The surface this antibody covers is made of two helical stretches and the proline-rich loops beside them, with exposed hydrophobic side chains bordered by charged ones. It belongs to a DUF2249 domain-containing protein from Pseudomonadota.

Target sequence: MTEHVIDGRELQPPEPMELTLEALDRLGEGDNILLLLYCQPHPLFSILKKNGYAWSEDLCSDGTREIRIRKQSA

Starting antibody Fv: VH: EVQLVQSGAEVKKPGSSVKVSCKASGYTLTTVFNHWVRQAPGQSLEWIGYIIALFDYEDYNQKFKNRATLTVDNPTNTAYMELSSLRSEDTAFYYCVNTYSRNIYWGQGTLVTVSS VL: DIQLTQSPSTLSASVGDRVTITCRASESLYGSYNNSLTWFQQKPGKAPKLLMYAASSLQSGVPSRFSGSGSGTEFTLTISSLQPDDFATYYCQQYHDLKMSFGQGTKVEVK

Predicted structure:
């Protein structure tokens, strides 16, 4: 199991989204993406739901939103 | 050598449809935001929508949602914009616009003229 | 939807002048990451050319006489010493929610 970290907190749109989409294309069974943002990326959530990914969100005390993404089990 | 090359100018009658192509070279269109923008002569730029081909995700300007269709043909690395029910006010230059590697690339533009 | 209003609509200037163009957004563009505002230059018959992104970041290959500033709803593009190649129309553009909208443009013309 490998976790791929994408820190988008200082990046300009659409770069965090583009990096995440590229990582999703390569994501293996049992691997995760950890996406760090200051906001909720609503367009990303629509894509994840449509394409069979699951995610969870955690809001850290410093305002970081941690979004963990994995392939949805059948 | 990132390039976006669009199809040639078109003259159309009101009520018909047009399909403009945009072939990318130097990168693949699979995960990029492929935007389409238009500019009527002497007017400002107007966003039509985008498509993300790999994930079959589209978002449209509400003005165009019922008339515009964006697609990508992955084998030819070509994006398409189709606009239906054409009117004279649809006369404009149509541009494909992609972000890639922290840059924004524009096609050369395609003039679509709608006249009787 | 986010509207962008540029001022002035037309600006007459001479080579060597300091030129300032403003762009006002109907909502803050500072939110998720930073300010999602881009500046383009367009000459007749040509596609727009990227000058600035993230409000203040200069695109590679663009002369340093161009600078951008501002945050939230108020942004400026400045040309410190206007050159002959700078007579053109300038647009601000935003993609705060990954959509686009454009200012109406500012034409910089020879005085």
């Amino acid at each position: 199991m490998t976790e791929h970290v994408i820190d988008g907190r200082e990046l300009q749109p659409p770069e965090p989204m583009e990096l995440t989409l590229e990582a999703l294309d390569r994501l293996g069974e049992g691997d995760n993406i950890l996406l760090l943002l200051y906001c909720q990326p609503h367009p990303l959530f629509s894509i994840l739901k449509k394409n069979g990914y699951a995610w969870s969100e955690d809001l850290c005390s410093d305002g970081t939103r941690e979004i963990r993404i994995r392939k949805q089990s059948a | 050598e990132v390039q976006l090359v669009q199809s040639g100018a078109e003259v159309k009658k009101p009520g018909s449809s047009v399909k403009v192509s945009c072939k990318a070279s130097g990168y693949t269109l699979t995960t990029v935001f492929n935007h389409w923008v238009r500019q009527a002569p002497g007017q400002s730029l107007e966003w039509i929508g985008y498509i993300i081909a790999l994930f079959d995700y589209e978002d449209y300007n509400q003005k165009f949602k019922n008339r515009a269709t964006l697609t990508v043909d992955n084998p030819t690395n070509t994006a398409y914009m189709e606009l239906s029910s054409l009117r004279s006010e649809d006369t404009a230059f149509y541009y494909c616009v992609n972000t890639y590697s922290r840059n924004i690339y524009w096609g050369q533009g395609t003039l679509v003229t709608v006249s009787s | 939807d986010i509207q962008l209003t540029q001022s002035p609509s037309t600006l007459s200037a001479s080579v060597g002048d300091r030129v300032t163009i403003t762009c006002r957004a109907s909502e803050s563009l500072y939110g998720s990451y930073n300010n999602s505002l881009t500046w383009f230059q367009q000459k007749p018959g040509k596609a727009p050319k990227l000058l600035m992104y993230a409000a203040s970041s200069l695109q590679s290959g663009v002369p340093s006489r161009f600078s951008g500033s501002g945050s939230g709803t108020e942004f400026t593009l400045t040309i410190s010493s206007l050159q002959p190649d700078d007579f053109a129309t300038y647009y601000c553009q935003q993609y705060h929610d990954l959509k686009m909208s454009f200012g109406q443009g500012t034409k910089v013309e020879v005085k």

Every structure and binding outcome here is computed, and none has been measured. Antibody residues carry H: or L: for the heavy or light chain and are numbered sequentially along each. Unprefixed residues are the target's.

At the start, the heavy chain's CDR-H2 lies over Leu21, Leu24 and Ile47, while the light chain meets the loop around Gln12 and Pro13. Each variant is built on, and compared with, the best design so far, called the parent sequence.

The first variant, L:Tyr33Phe + L:Tyr95Ile, ranks about level with the starting design. In CDR-L1, the tyrosine only grazes Arg9 and Leu11, whereas phenylalanine settles against Pro13, Pro16 and Cys39. In CDR-L3, isoleucine cannot keep the hydrogen bond from L:Tyr95 to Gln12. Gain and loss may cancel, and neither substitution is kept.

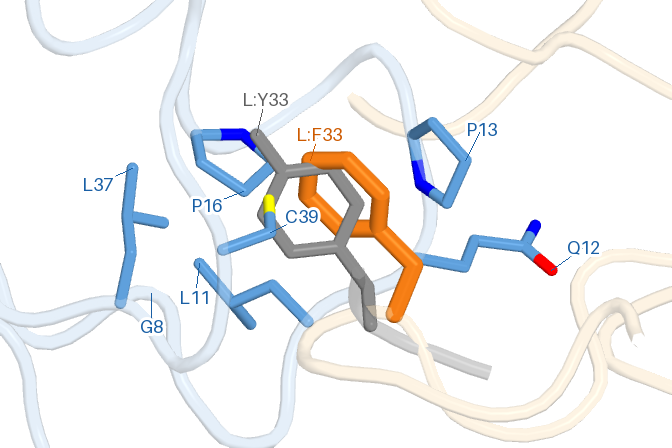
L:Tyr33Phe near Pro13, Pro16 and Cys39, with the old side chain gray, the new one orange and target residues blue. In every panel, a dashed line is a polar contact in that particular model; the discussion ignores those that don't recur across predictions.

L:Tyr33Arg + L:Asn34Lys comes out ahead in the prediction. The long, polar arginine lies along Tyr38 and hydrogen-bonds to it, while lysine trades the asparagine's contact with Gln12 for a light touch on Glu10 and Gln12. Added positive charge plausibly suits the acidic Glu10, though no salt bridge appears in this model. Both enter the parent sequence.

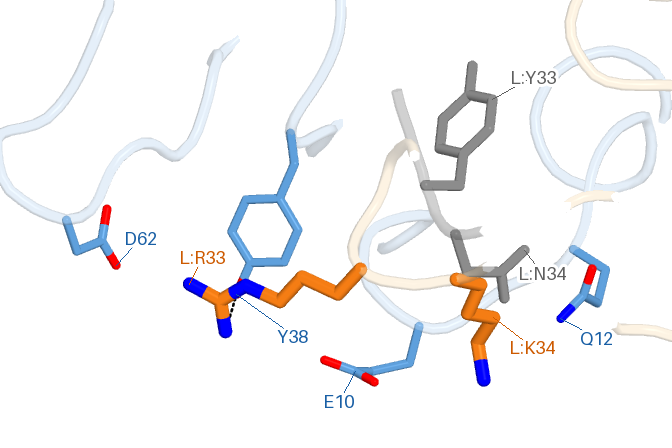
L:Tyr33Arg + L:Asn34Lys with Glu10, Gln12 and Tyr38, the old binder overlaid on the new pose.

H:Leu54Lys + H:Tyr57Phe leaves predicted binding essentially unchanged. Lysine keeps the leucine's contact with Asp25 and adds a salt bridge, and phenylalanine adds Ser46 to the tyrosine's contacts with Pro43 and Ile47. Exposed salt bridges often gain little because water competes for both charges, which may apply here. The parent sequence stands.

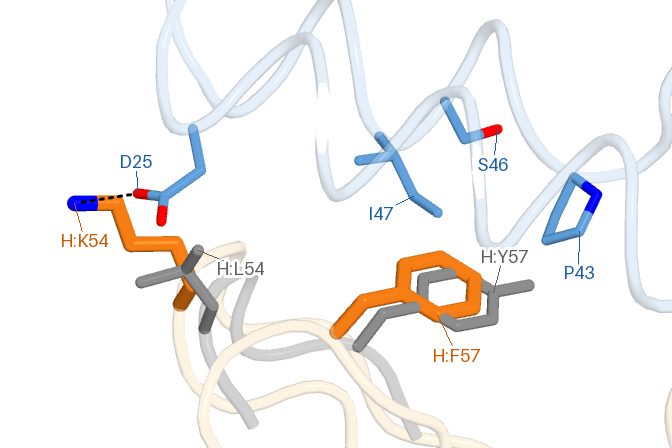
H:Leu54Lys + H:Tyr57Phe beside Asp25, Pro43, Ser46 and Ile47.

H:Leu54Ile + H:Phe55Leu + H:Tyr100Asn + L:Lys34Ile ranks far worse and is dropped. The antibody can no longer be placed reliably, so only the old contacts offer clues. H:Phe55 spans Leu21, Leu24, Ile47 and Asn51, a patch that leucine may fill poorly. H:Tyr100 has no consistent target contact but could support CDR-H3. The damage cannot be assigned to any one substitution.

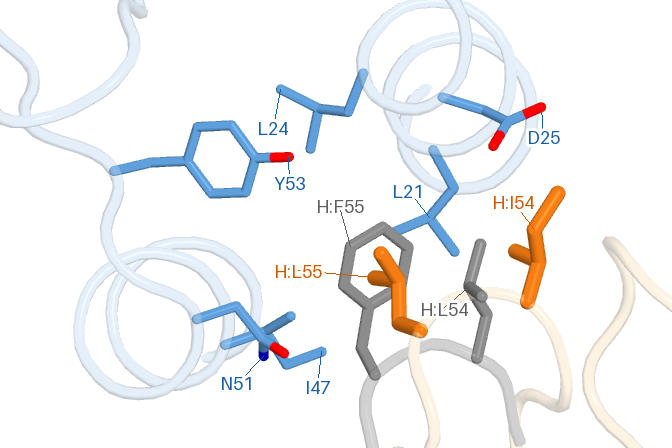
H:Leu54Ile and H:Phe55Leu near Leu21, Leu24, Asp25 and Ile47.

With H:Tyr50Glu + L:Tyr95His, predicted binding is much weaker, and no dependable complex emerges. H:Tyr50 only brushes Pro43, but glutamate would put a charge near that nonpolar ring. L:Tyr95 contacts Gln12 and Pro13, yet its earlier replacement by isoleucine was tolerated, which makes the glutamate the likelier suspect. Both are discarded.

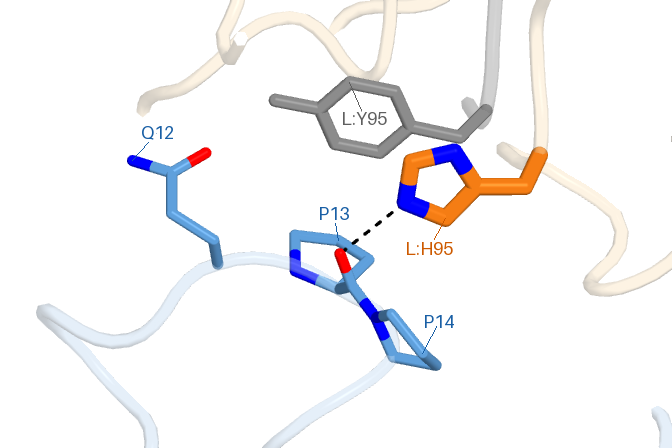
L:Tyr95His beside Gln12, Pro13 and Pro14.

H:Phe55Tyr + H:Tyr100Phe underperforms in silico. The new tyrosine hydrogen-bonds to the backbone of Leu21 and Asp25 but loses the phenylalanine's contact with Leu24. H:Phe100 just reaches Glu18, where the tyrosine had no steady partner. The new bonds evidently do not offset whatever the pair costs, and it is set aside.

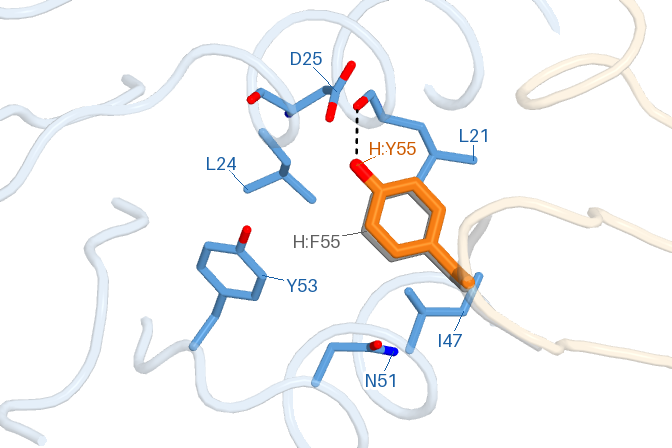
H:Phe55Tyr among Leu21, Leu24, Asp25, Ile47 and Asn51.

H:Tyr50Gln + H:Arg102Thr falls far behind in the prediction and is rejected. Its binding mode is uncertain, but threonine is too short and uncharged to reproduce the salt bridge from H:Arg102, in CDR-H3, to Glu15. This is also another steep drop involving H:Tyr50, so that ring may matter more than its faint contact with Pro43 suggests.

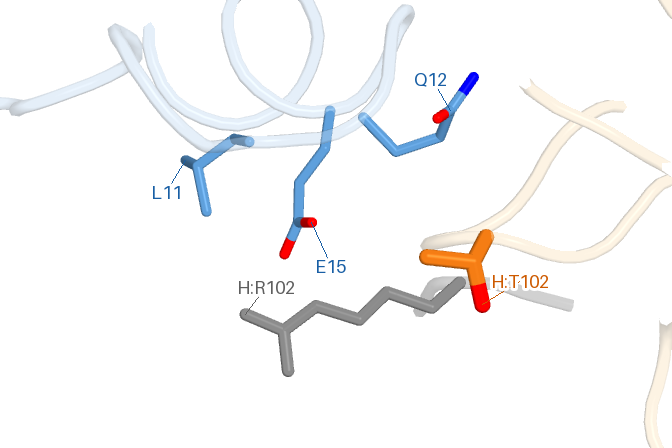
H:Arg102Thr near Leu11, Gln12 and Glu15.

L:Tyr95Gln + L:Asp97Gln is expected to enhance affinity. L:Gln95 rests against Pro14, giving up the tyrosine's contact with Pro13 and its hydrogen bond to Gln12, which therefore looks dispensable. Neither residue at L:97 holds a steady contact, while the backbone of H:Phe55 regains a hydrogen bond to Asn51. Removing a negative charge may help, but the contacts do not clearly explain the gain. The pair carries forward.

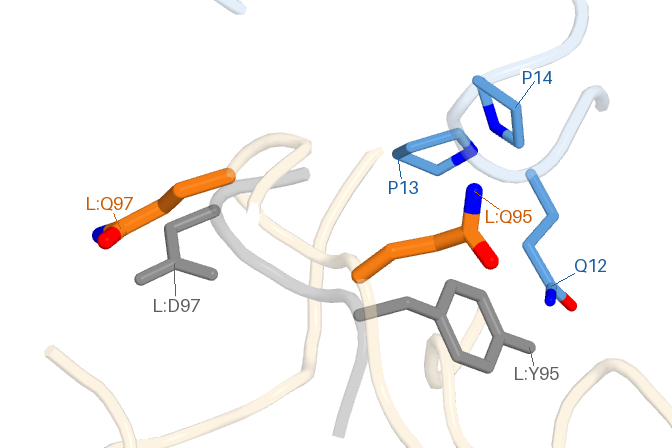
L:Tyr95Gln + L:Asp97Gln with Gln12, Pro13 and Pro14.

H:Phe55Tyr + L:Gly31Glu ranks worse. Tyrosine again gains the backbone bonds to Leu21 and Asp25 and loses Leu24. Glutamate reaches Pro13 from a position that had no regular contact, and L:Gln97 finds the backbone of Gln40 and His42. However, the neighboring heavy-chain contacts from H:Thr31 to Leu21, H:Leu54 to Asp25 and H:Thr99 to Glu18 disappear, perhaps outweighing those additions. The parent sequence is retained.

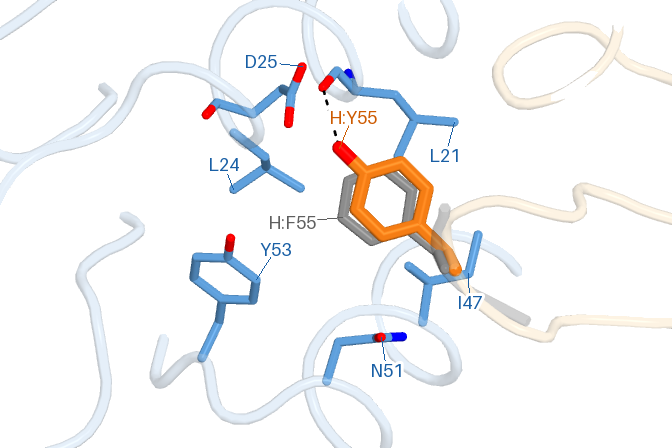
H:Phe55Tyr with Leu21, Leu24, Asp25 and Asn51.

H:Asp56Val + L:Arg33Tyr is expected to reduce affinity sharply. Aspartate holds Lys50 through a salt bridge and a backbone hydrogen bond, while valine makes no lasting target contact. Restoring tyrosine at L:33 exchanges the bond to Tyr38 for contact with Glu10. Polar anchors are lost on both chains, either of which could matter, and the variant goes no further.

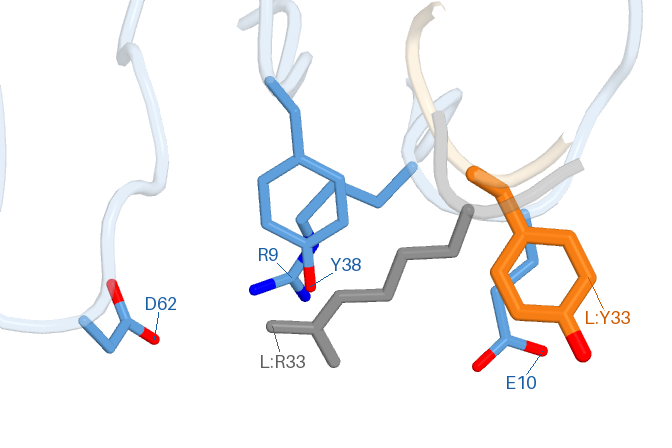
L:Arg33Tyr near Arg9, Glu10 and Tyr38.

Predicted binding is weaker for L:Asn35Tyr + L:Ala54Leu. The asparagine skims Gln12, but its bulkier replacement finds no stable partner. In CDR-L2, leucine keeps the alanine's backbone hydrogen bond to Gln12 and adds side-chain contact. Other contacts form, but H:Thr99 loses its bond to Glu18. Crowding around Gln12 is a possible cause, and neither change is adopted.

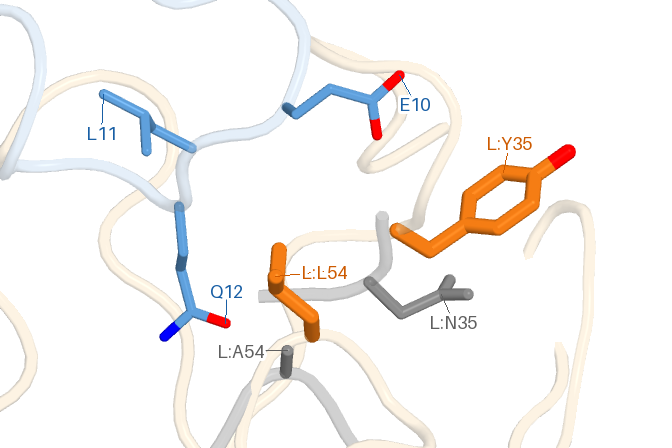
L:Asn35Tyr + L:Ala54Leu around Glu10, Leu11 and Gln12.

H:Phe55Ser + L:Leu98Lys underperforms badly in silico, leaving the antibody without a well-defined position. Serine is too small to cover Leu21, Leu24 and Ile47, and lysine brings a charge to where leucine meets Pro14 and Pro43. Both probably undermine hydrophobic packing, so the parent sequence keeps its original residues here.

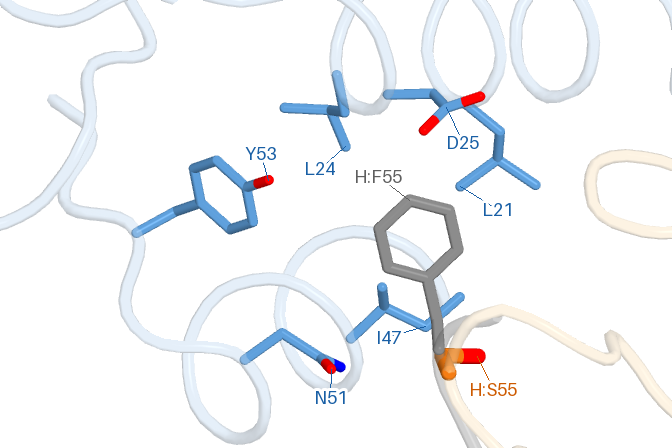
H:Phe55Ser near Leu21, Leu24 and Ile47, the variant overlaid on the parent's pose.

H:Phe33Ile + H:Phe55Tyr + L:Ser32Thr + L:Ser36Gly outperforms the parent sequence in silico and replaces it. This time H:Tyr55 makes its backbone bonds while keeping Leu24. In CDR-H1, isoleucine touches Pro14, Met17 and Glu18 more lightly than phenylalanine did, and just reaches Leu21. The CDR-L1 changes narrow already faint contacts, to Tyr38 for threonine and Gln12 for glycine. Elsewhere, L:Gln97 bonds to the backbone of Gln40 and His42. Smaller side chains may let the antibody seat differently, but no single substitution can take the credit.

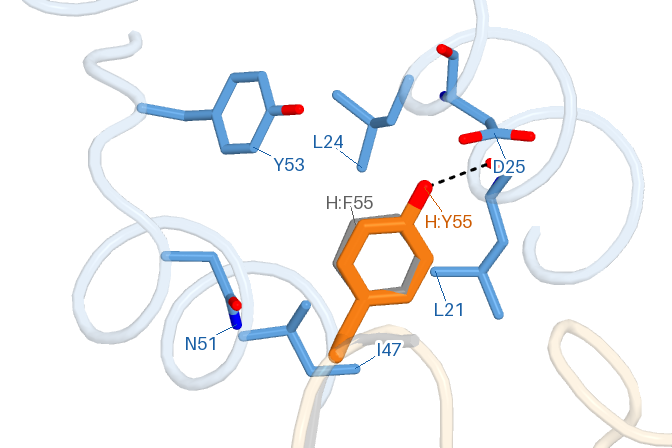
H:Phe55Tyr and the surrounding Leu21, Leu24, Asp25, Ile47 and Asn51.

L:Gly31Glu + L:Tyr53Asn ranks better and becomes the new parent sequence. Glycine only skirts Tyr38 and Cys39, whereas glutamate lies against Pro13 and Cys39 and forms a backbone-to-backbone hydrogen bond with Tyr38. Its contribution may therefore be shape more than charge. The framework asparagine keeps the tyrosine's contact with Gln12 using less bulk. Since L:Glu31 also appeared in a variant that ranked worse, its value may depend on its surroundings.

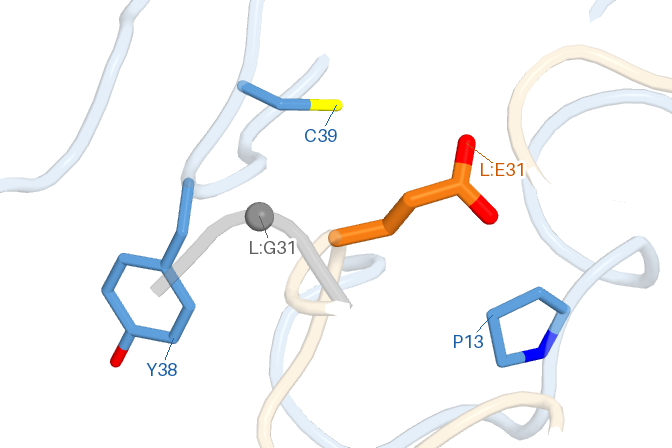
L:Gly31Glu alongside Pro13, Tyr38 and Cys39.

For H:Ile52Asp + H:Ser101Asp, predicted binding is far weaker, with no trustworthy arrangement of the complex. H:Ile52 sits on Leu21, a poor partner for a carboxylate. The backbone of H:Ser101 bonds to Glu18, so aspartate there would bring like charges together. Either mismatch could explain the drop, and both are left behind.

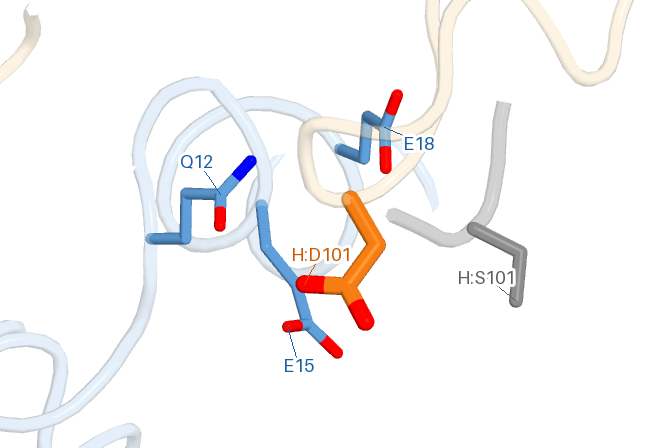
H:Ser101Asp near Glu15 and Glu18, the variant overlaid on the parent's pose.

L:Thr32Ser + L:Lys34Asn, which restores two starting residues, comes out behind in the prediction. In the current parent sequence, threonine nestles among Gly8, Arg9, Leu11 and Pro13 and bonds to the Leu11 backbone, but serine keeps only Arg9. Asparagine replaces the lysine's broad contact along Glu10, Leu11 and Gln12 with a bond to the Glu10 backbone. L:Glu31 also loses its bond to Tyr38, suggesting that these loop residues work together. Threonine and lysine stay.

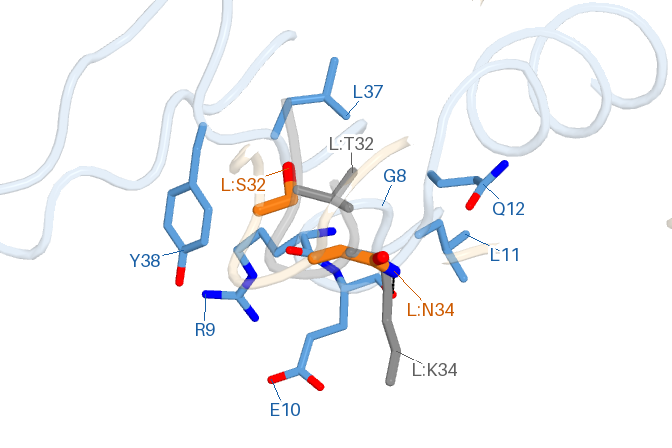
L:Thr32Ser + L:Lys34Asn along the target stretch from Gly8 to Gln12.

H:Thr31Lys + L:Leu29Asn comes out ahead in the prediction and is kept. Threonine makes only glancing contact with Leu21, while lysine forms a salt bridge with Asp25 as H:Leu54 lets go of it. L:Asn29 brushes Pro13, where leucine had no steady contact, and hydrogen bonds appear from H:Thr99 to Glu18 and L:Thr38 to Gln12. The variant bridging to Asp25 from H:54 made no headway, so geometry or these other changes may count as much as the charge.

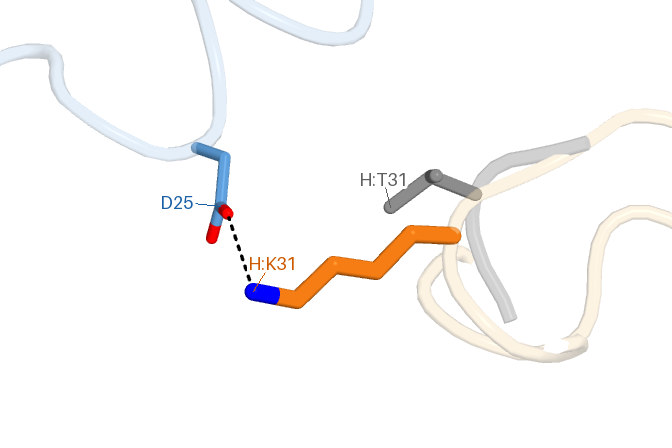
H:Thr31Lys next to Asp25.

That variant is the best overall. It ranks far better than the starting design, and its interface is predicted with confidence.

Final antibody Fv: VH: EVQLVQSGAEVKKPGSSVKVSCKASGYTLTKVINHWVRQAPGQSLEWIGYIIALYDYEDYNQKFKNRATLTVDNPTNTAYMELSSLRSEDTAFYYCVNTYSRNIYWGQGTLVTVSS VL: DIQLTQSPSTLSASVGDRVTITCRASESNYETRKNGLTWFQQKPGKAPKLLMNAASSLQSGVPSRFSGSGSGTEFTLTISSLQPDDFATYYCQQQHQLKMSFGQGTKVEVK

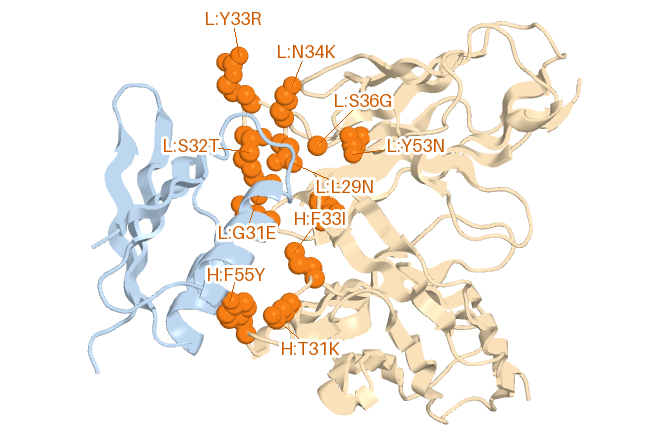
The final complex, with the target pale blue, the binder pale orange and side chains that differ from the start as orange spheres.

The predictions favor a binder that covers Leu21, Leu24 and Ile47 with an aromatic ring at H:55, supported by nonpolar H:Ile52 and a ring at H:57. Tyrosine at H:55 adds bonds to the target backbone, but comes out ahead only in the combination that preserves its Leu24 contact. L:Leu98 supplies further hydrophobic cover for Met17 and Pro43.

Around this patch, the favored charges complement the target's: H:Asp56 for Lys50, H:Lys31 for Asp25, H:Arg102 near Glu15, and L:Arg33 and L:Lys34 by Glu10, which the arginine bridges in the final model. Glu18 takes hydrogen bonds from H:Thr99 and the CDR-H3 backbone. The target's loops suit close-fitting polar residues, with L:Glu31 and L:Thr32 bonding to the backbone of Tyr38 and Leu11, L:Gln97 to that of Gln40 and His42, and L:Gln95 resting on Pro14.

The predictions argue against a smaller residue at H:55, charges facing Leu21 or Pro43, an acid beside Glu18, extra bulk around Gln12, and removing H:Tyr50, H:Asp56 or H:Arg102. Because substitutions were always made together, these preferences are inferred from combinations, and they describe computed binding only.